# Fitting a Minibinder to a Pseudomonas TIGR02444 Protein

A tryptophan, with the largest ring system of any standard amino acid, sits on a helical patch of our target, a TIGR02444 family protein from Pseudomonas. It shares the patch with a phenylalanine, a serine and several acidic residues. Every structure and binding outcome here was predicted by a model, and none was measured in an assay.

Target sequence: MNELQQVEAGVMLRRFAEGVYEQPGVEPLLLDLQDNHGCDVLLLLYACWLGQRREAASFSRWEAIVDWHWPWQAQVVTPLRTARRFLKGREDSADLYVKVKGCELEAELLQLERLASHDRGEALDIRRDDSVEEQLAACCDAQGIELSAALRGRLDRLAVLAAPL

Starting binder: MDIEELLIRIAELDDFLEEQSESASGKRKEAIAEARESLAILADFVRKNPDSDIEYIRNKAERIARYLLSLFKDDPEIKEKLEEFMKYINE

Predicted starting complex, target first:
Amino acid sequence: MNELQQVEAGVMLRRFAEGVYEQPGVEPLLLDLQDNHGCDVLLLLYACWLGQRREAASFSRWEAIVDWHWPWQAQVVTPLRTARRFLKGREDSADLYVKVKGCELEAELLQLERLASHDRGEALDIRRDDSVEEQLAACCDAQGIELSAALRGRLDRLAVLAAPL
Amino acid sequence: MDIEELLIRIAELDDFLEEQSESASGKRKEAIAEARESLAILADFVRKNPDSDIEYIRNKAERIARYLLSLFKDDPEIKEKLEEFMKYINE
């Protein structure tokens, strides 16, 4: 796949993620997964994308994605998230809260767009057929997140809400 | 944890897995290949990020070792080497 096709794939992935966010109930669910279960929203959205394409990512493929994403997470996303959490519920800074929340989302969507080029440029995996639910579980496993019954239920709900209409 | 020693132990474990792979077939050979790939990614991360938070590297190595232990739960020789690696990580 050439560089132009990789850029187009990134745009398509970003459009997918934006479409998922537009589904009623998805944004609160993703914030709950992030804030209360420690999930990386970028990785969850990519798992939804792979599962809908019937693509499987091995543990090593997810490992490479996590490693590539880690500096951006540590240096951009985490600081924005910390600021957003501090601002939450403060009436005298509600407009700033909204702006910081938007920056946090944009940082994740921009990185997700880049991920399409990065992952496809490193052929680290043999393609397999997996469901969205299976990819979400694999994604959490790669993040070191224990899959409680509560978390599994929320991931199953995300898989339903992320499905195309 | 000493980053240089970690890289040496990863290389030793990879050499062991290469030897095991030479006599393996089927799903066992595939599992060994997956393990070697995962170790290569860990080593590459460590080399490219020498100033990384040592606790992040330790947690990553532990997650990988736990995954590999599950993958080789019925393989006593590989399991033993992975348990030695896990013990080093947790020193």

The binder initially met the target with its second and third helices. From helix 2, Glu34 hydrogen-bonded to target Ser60, Ser38 did the same with Glu63, and Ile41 and Phe45 lay along the target's surface. From helix 3, Tyr56 rested on target Trp70, Lys60 formed salt bridges with Glu63 and Asp67, and Ile64 and Tyr67 leaned on Phe59.

Each trial began from the best design so far, called the parent sequence. All mutations were in the binder.

## 1. Y56M

Given Y56M, the variant was expected to fall short of the parent sequence in binding the target. Tyr56, on helix 3, had rested against target Trp70, and with methionine the binder could not be placed reliably. This starting interface may have depended on the contact between the rings.

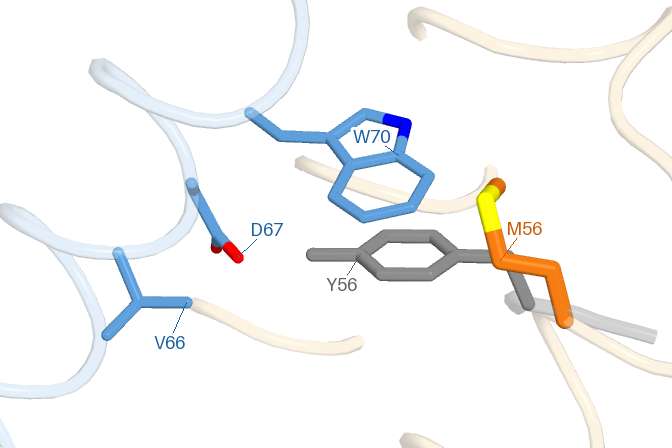
Y56M beside target Val66, Asp67 and Trp70, with the old side chain gray, the new one orange and the target's residues blue. These views use one predicted model apiece and draw its polar contacts as dashes; the text goes by what most predictions agree on, which may be fewer bonds.

## 2. I64E

With I64E, predicted affinity decreased. Ile64, on helix 3, had touched target Phe59 and Glu63, and the variant had no dependable bound structure. A negative charge was probably a poor match for a nonpolar ring and another acid.

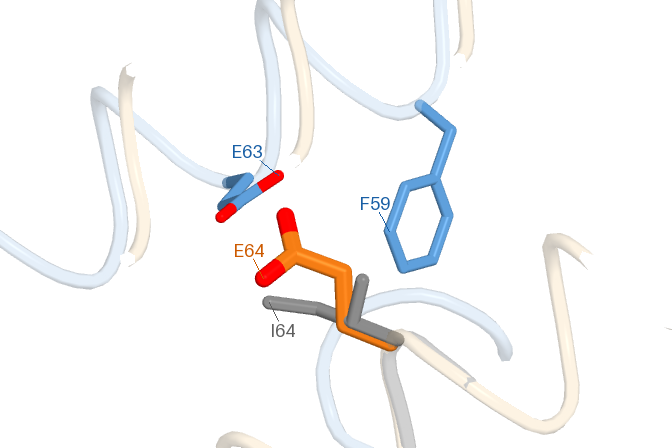
I64E near target Phe59 and Glu63, with the variant laid onto the parent's pose.

## 3. Y56L and K60N

Engineered into the parent sequence, Y56L and K60N loosened predicted binding. These helix 3 mutations removed both the ring against target Trp70 and the positive charge paired with Glu63 and Asp67. No clear binding arrangement emerged, and either loss could have been responsible.

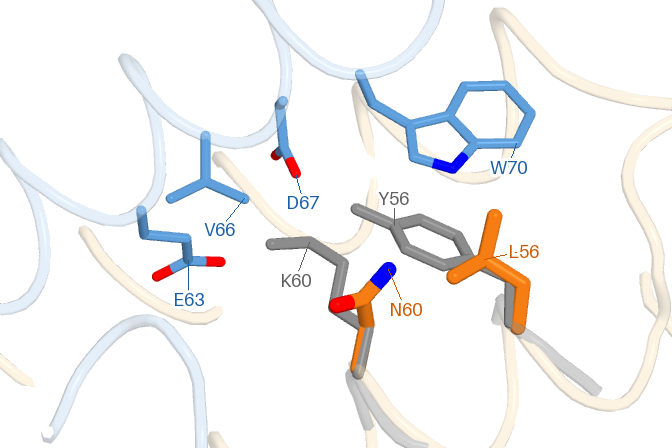
Y56L and K60N laid onto the parent's pose, near target Glu63, Val66, Asp67 and Trp70.

## 4. N49F

N49F was tried, and binding rose, per the model. Asn49, in the loop between helices 2 and 3, had made no lasting contact, whereas phenylalanine reached target Trp70 and Pro71. Aromatic rings sit well against both, which probably outweighed the loss of binder Lys60's salt bridge to target Glu63. N49F joined the parent sequence.

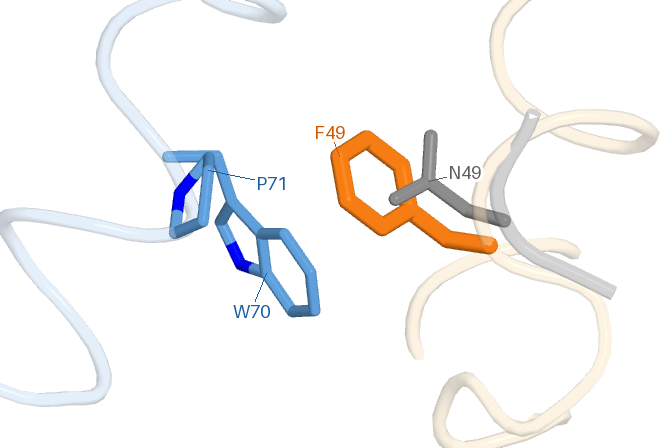
N49F with target Trp70 and Pro71.

## 5. E34D

When E34D was introduced, modelled binding declined. Glu34, on helix 2, had hydrogen-bonded to the side chain and backbone of target Ser60, which the shorter aspartate only grazed. Binder Glu37 picked up a hydrogen bond to Ser60 and Lys60 regained target Glu63, but binder Ser38 and Ile64 lost their hold on Glu63. The cost may have come from this wider rearrangement.

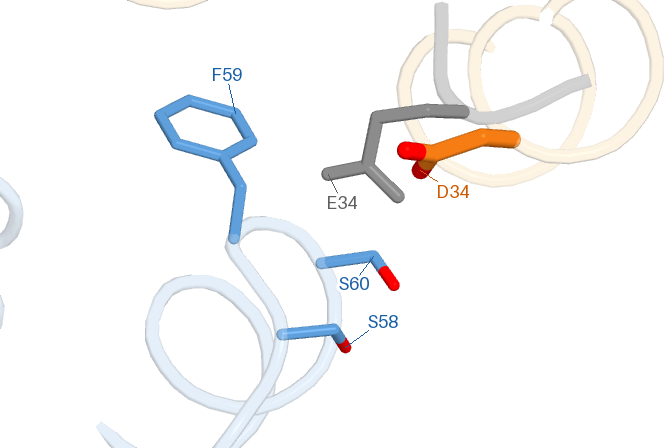
E34D with target Ser58, Phe59 and Ser60.

## 6. E34G

For E34G, the prediction was that binding went down. Glycine kept no stable contact with the target. Binder Glu37 again bonded to target Ser60, but Phe49 came away from target Trp70. Glycine's flexibility may also have unsettled helix 2.

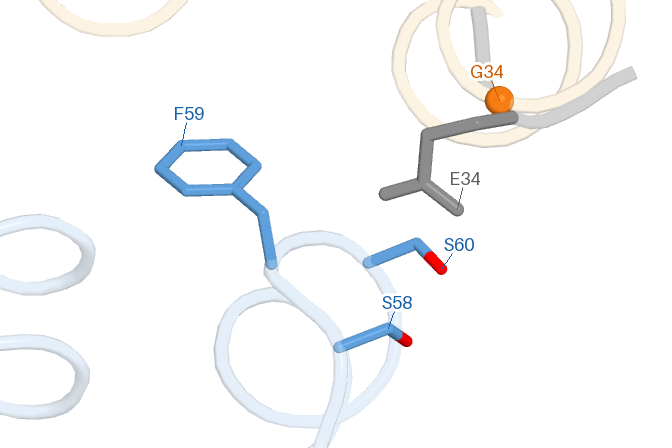
E34G with target Ser58, Phe59 and Ser60.

## 7. F45K and K60R

Given F45K and K60R, the variant was expected to bind far more weakly than the parent sequence. Phe45, on helix 2, had covered target Asp67 and Trp70, while Lys60 paired with Asp67. The model found no convincing placement for the variant. Since arginine preserves the charge, the missing ring was the likelier cause, though this trial did not separate them.

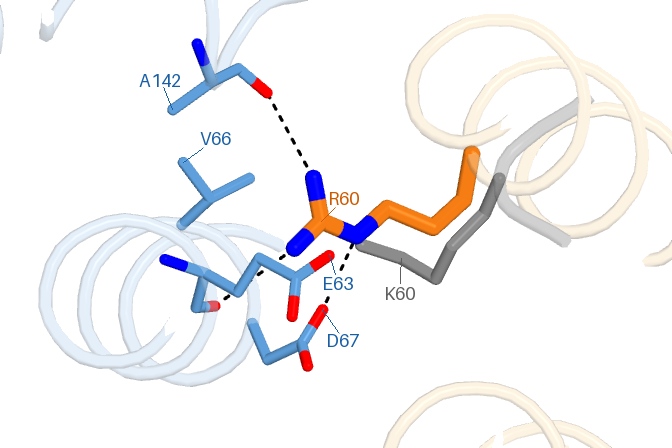
K60R with target Glu63, Val66, Asp67 and Ala142.

## 8. I41V, Y56M and L82T

With I41V, Y56M and L82T, predicted affinity increased. On helix 2, the smaller Val41 stayed against target Glu63 and Ala64 but let go of Ser60. Met56 kept tyrosine's contact with target Trp70, while position 82, on helix 4, had no regular partner before or after. Binder Arg63 lost touch with target Gln143.

All three were carried forward, and none could be credited alone. Y56M had been unfavorable by itself, so perhaps its companions compensated, or Phe49 had made the tyrosine ring dispensable.

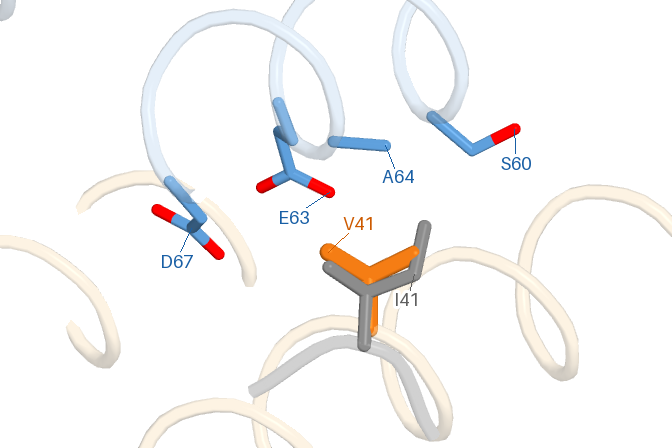
I41V with target Ser60, Glu63, Ala64 and Asp67.

## 9. Y67F

Built into the parent sequence, Y67F roughly preserved predicted binding. Either ring at this helix 3 position lay against target Phe59, suggesting that the hydroxyl added little. The parent sequence kept its tyrosine.

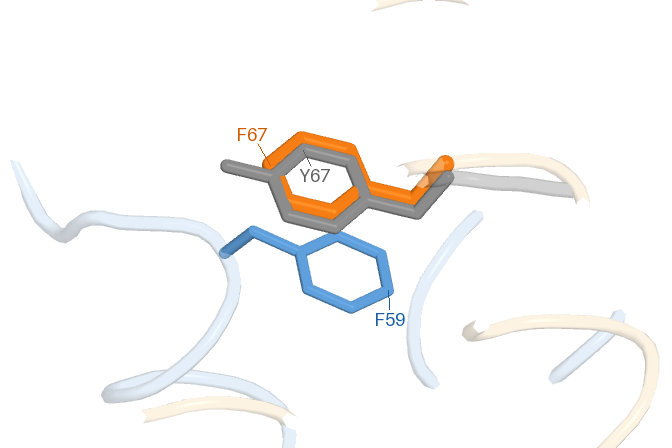
Y67F with target Phe59.

## 10. D74R

D74R was tried, and binding dropped sharply, per the model. Asp74, in the loop after helix 3, had no consistent contact with the target, yet reversing its charge left the binder's position uncertain. The contacts did not explain this result.

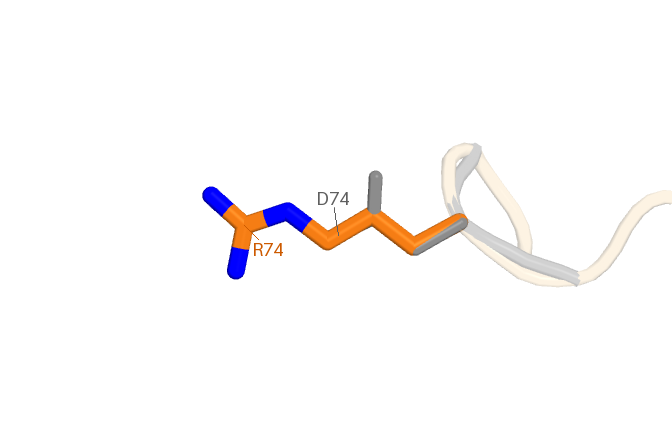
D74R laid onto the parent's pose, with no target residue close enough to draw.

## 11. I64K

When I64K was introduced, modelled binding declined steeply. Lysine still touched target Glu63 and even formed a salt bridge with it, but the contact with Phe59 disappeared. With both charges now unfavorable here, the position appeared to need nonpolar contact more than an ion pair.

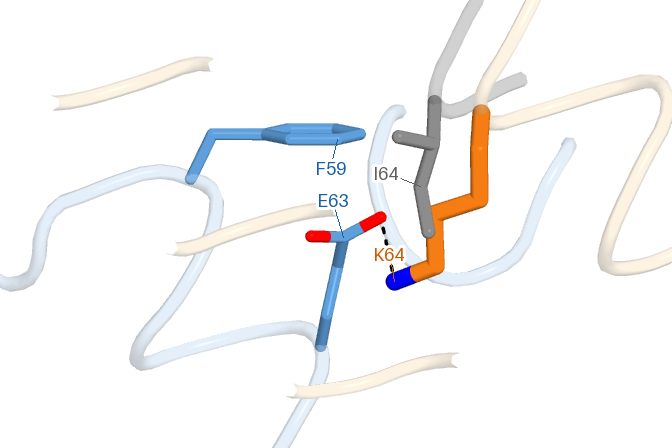
I64K with target Phe59 and Glu63.

## 12. V41F, F45W and F49H

The prediction for V41F, F45W and F49H put binding far down, with no trustworthy complex. Val41 had fitted against target Glu63 and Ala64, Phe45 against Asp67 and Trp70, and Phe49 against Trp70 and Pro71. Larger side chains on helix 2 may have crowded the interface, or the more polar histidine may have been a poor substitute in the loop.

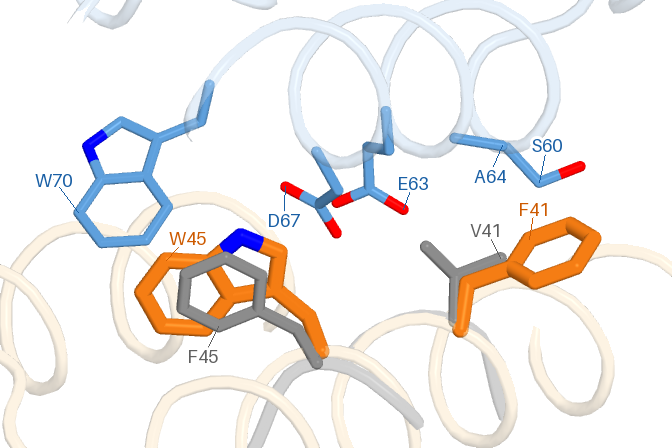
V41F and F45W laid onto the parent's pose, near target Ser60, Glu63, Ala64, Asp67 and Trp70.

## 13. E34D and S38A

Given E34D and S38A, the variant was expected to surpass the parent sequence in binding. Asp34 gave up the hydrogen bonds to target Ser60. Ser38, also on helix 2, had by now settled against target Phe59, and alanine kept that contact. The binder shifted: Val41 traded target Ala64 for Ser60, Met56 reached Asp67, and Asn59 hydrogen-bonded to Trp70. Binder Glu37 and Phe45 left Ser60 and Trp70, respectively.

Alanine plausibly suited the nonpolar ring better, but it was never tried alone, and E34D had been tested singly only in an earlier parent. Both mutations were kept.

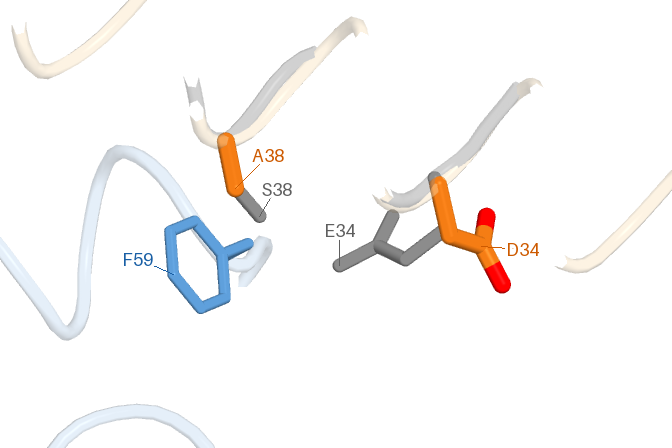
E34D and S38A near target Phe59, with the old binder laid onto the new pose.

## 14. Y67L

With Y67L, predicted affinity decreased greatly. Tyr67 had lain against target Phe59 and Asp141, and the leucine variant could not be positioned with confidence. Since phenylalanine had been tolerated, a flat aromatic ring seemed to matter beyond simple hydrophobicity.

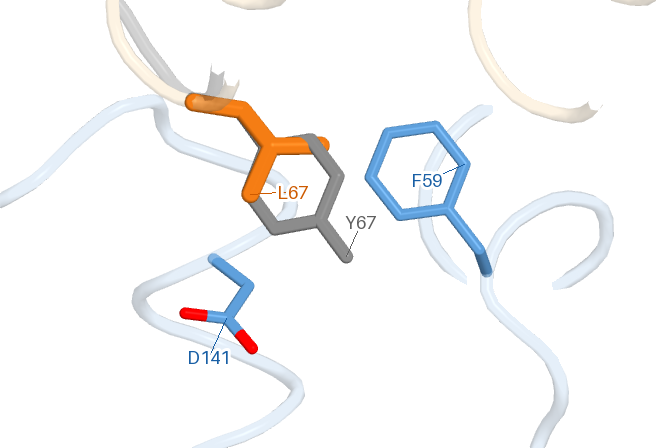
Y67L laid onto the parent's pose, near target Phe59 and Asp141.

## 15. F45N

Engineered into the parent sequence, F45N severely loosened predicted binding. Phe45 had rested on target Asp67, and asparagine left no well-defined complex. Every variant that replaced this phenylalanine had fared much worse, suggesting that its size and nonpolar surface suited the spot.

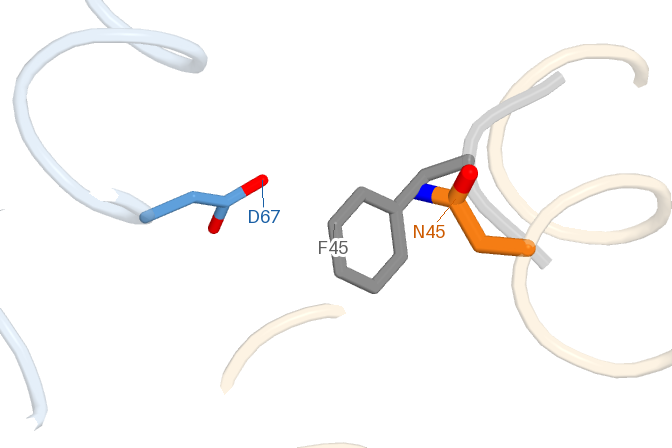
F45N with target Asp67.

## 16. S52A

S52A was tried, and binding rose, per the model. Ser52, in the loop before helix 3, had made no persistent contact, and alanine only brushed target Trp70. The binder shifted again, however: Glu37 returned to target Ser60, Ala38's backbone hydrogen-bonded to that serine, and Val41 moved back to Ala64. Binder Met56 released Asp67, and Asn59 lost its bond to Trp70. The gain may have owed more to this reseating than to alanine's own contact. S52A was carried forward.

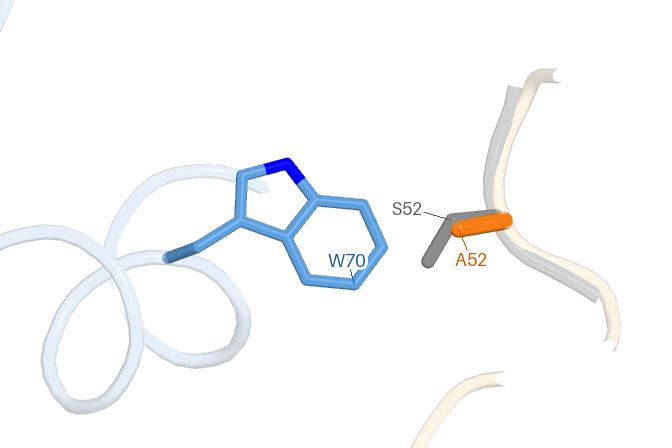
S52A near target Trp70, with the old binder laid onto the new pose.

## 17. E12Q

When E12Q was introduced, modelled binding held about steady. Neither side chain at this helix 1 position engaged the target, which probably explained why removing the charge mattered little. The mutation was not kept.

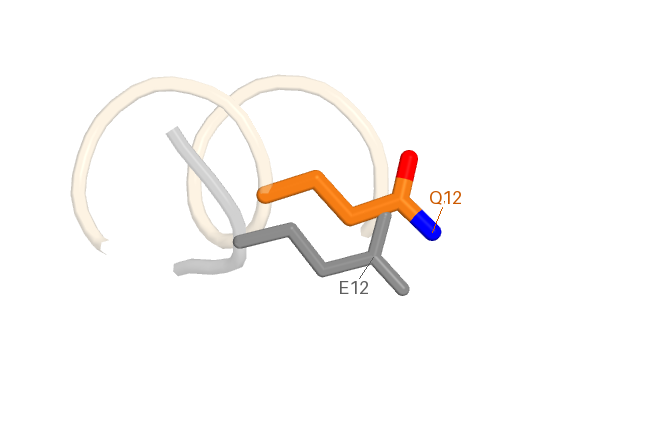
E12Q, with no target residue close enough to draw.

## 18. D53P

For D53P, the prediction was that binding went up. Asp53, in the loop before helix 3, had lacked a stable partner, whereas proline settled against target Trp70. Its nonpolar ring probably suited the tryptophan, and it may also have stiffened the loop. The mutation was kept.

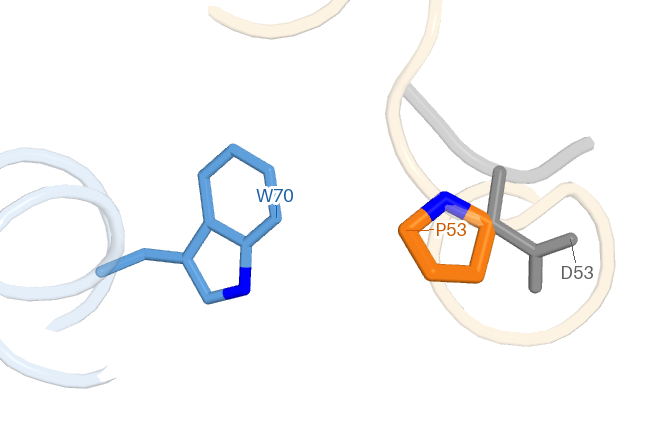
D53P with target Trp70.

## The final design

The best design came from trial 18 and carried E34D, S38A, I41V, N49F, S52A, D53P, Y56M and L82T. It was predicted to bind far better than the start, with a confidently modelled interface.

Final binder: MDIEELLIRIAELDDFLEEQSESASGKRKEAIADAREALAVLADFVRKFPDAPIEMIRNKAERIARYLLSLFKDDPEIKEKTEEFMKYINE

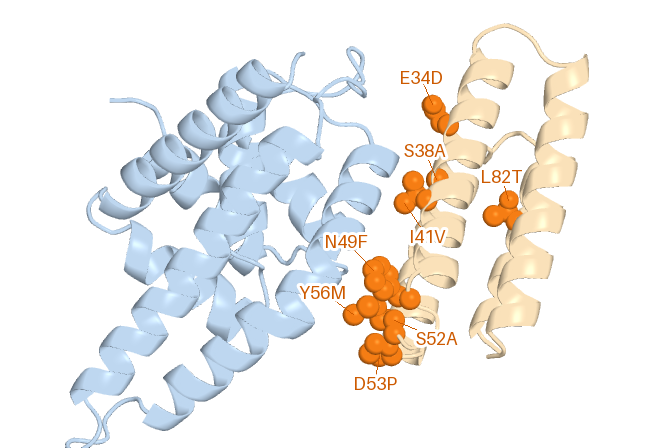
The whole final complex, with the target pale blue, the binder pale orange and the side chains that differ from the start as orange spheres.

## What this target wants from a binder

The predictions favored nonpolar side chains gathered around target Trp70. Binder Phe45, Phe49, Ala52, Pro53 and Met56 all ended up against it, and the loop mutations at 49, 52 and 53 each helped when added singly. At target Phe59, the favored partners were a hydrophobic Ile64 and an aromatic ring at 67, either tyrosine or phenylalanine. Small side chains at binder positions 38 and 41 fitted too, though both arrived with other mutations.

Charged residues complemented these contacts in the final model. Binder Lys60 paired with target Asp67, Arg63 with Glu63 and Asp141, and Glu30 with Arg127, although none of these binder positions was mutated alone.

The predictions argued against a charge at binder position 64, leucine at 67, a polar residue at 45, glycine at 34, arginine at 74, and added bulk at 41 and 45 combined with histidine at 49. They also favored retesting mutations in new company: Y56M and E34D each lowered predicted binding alone, yet both belonged to the best design.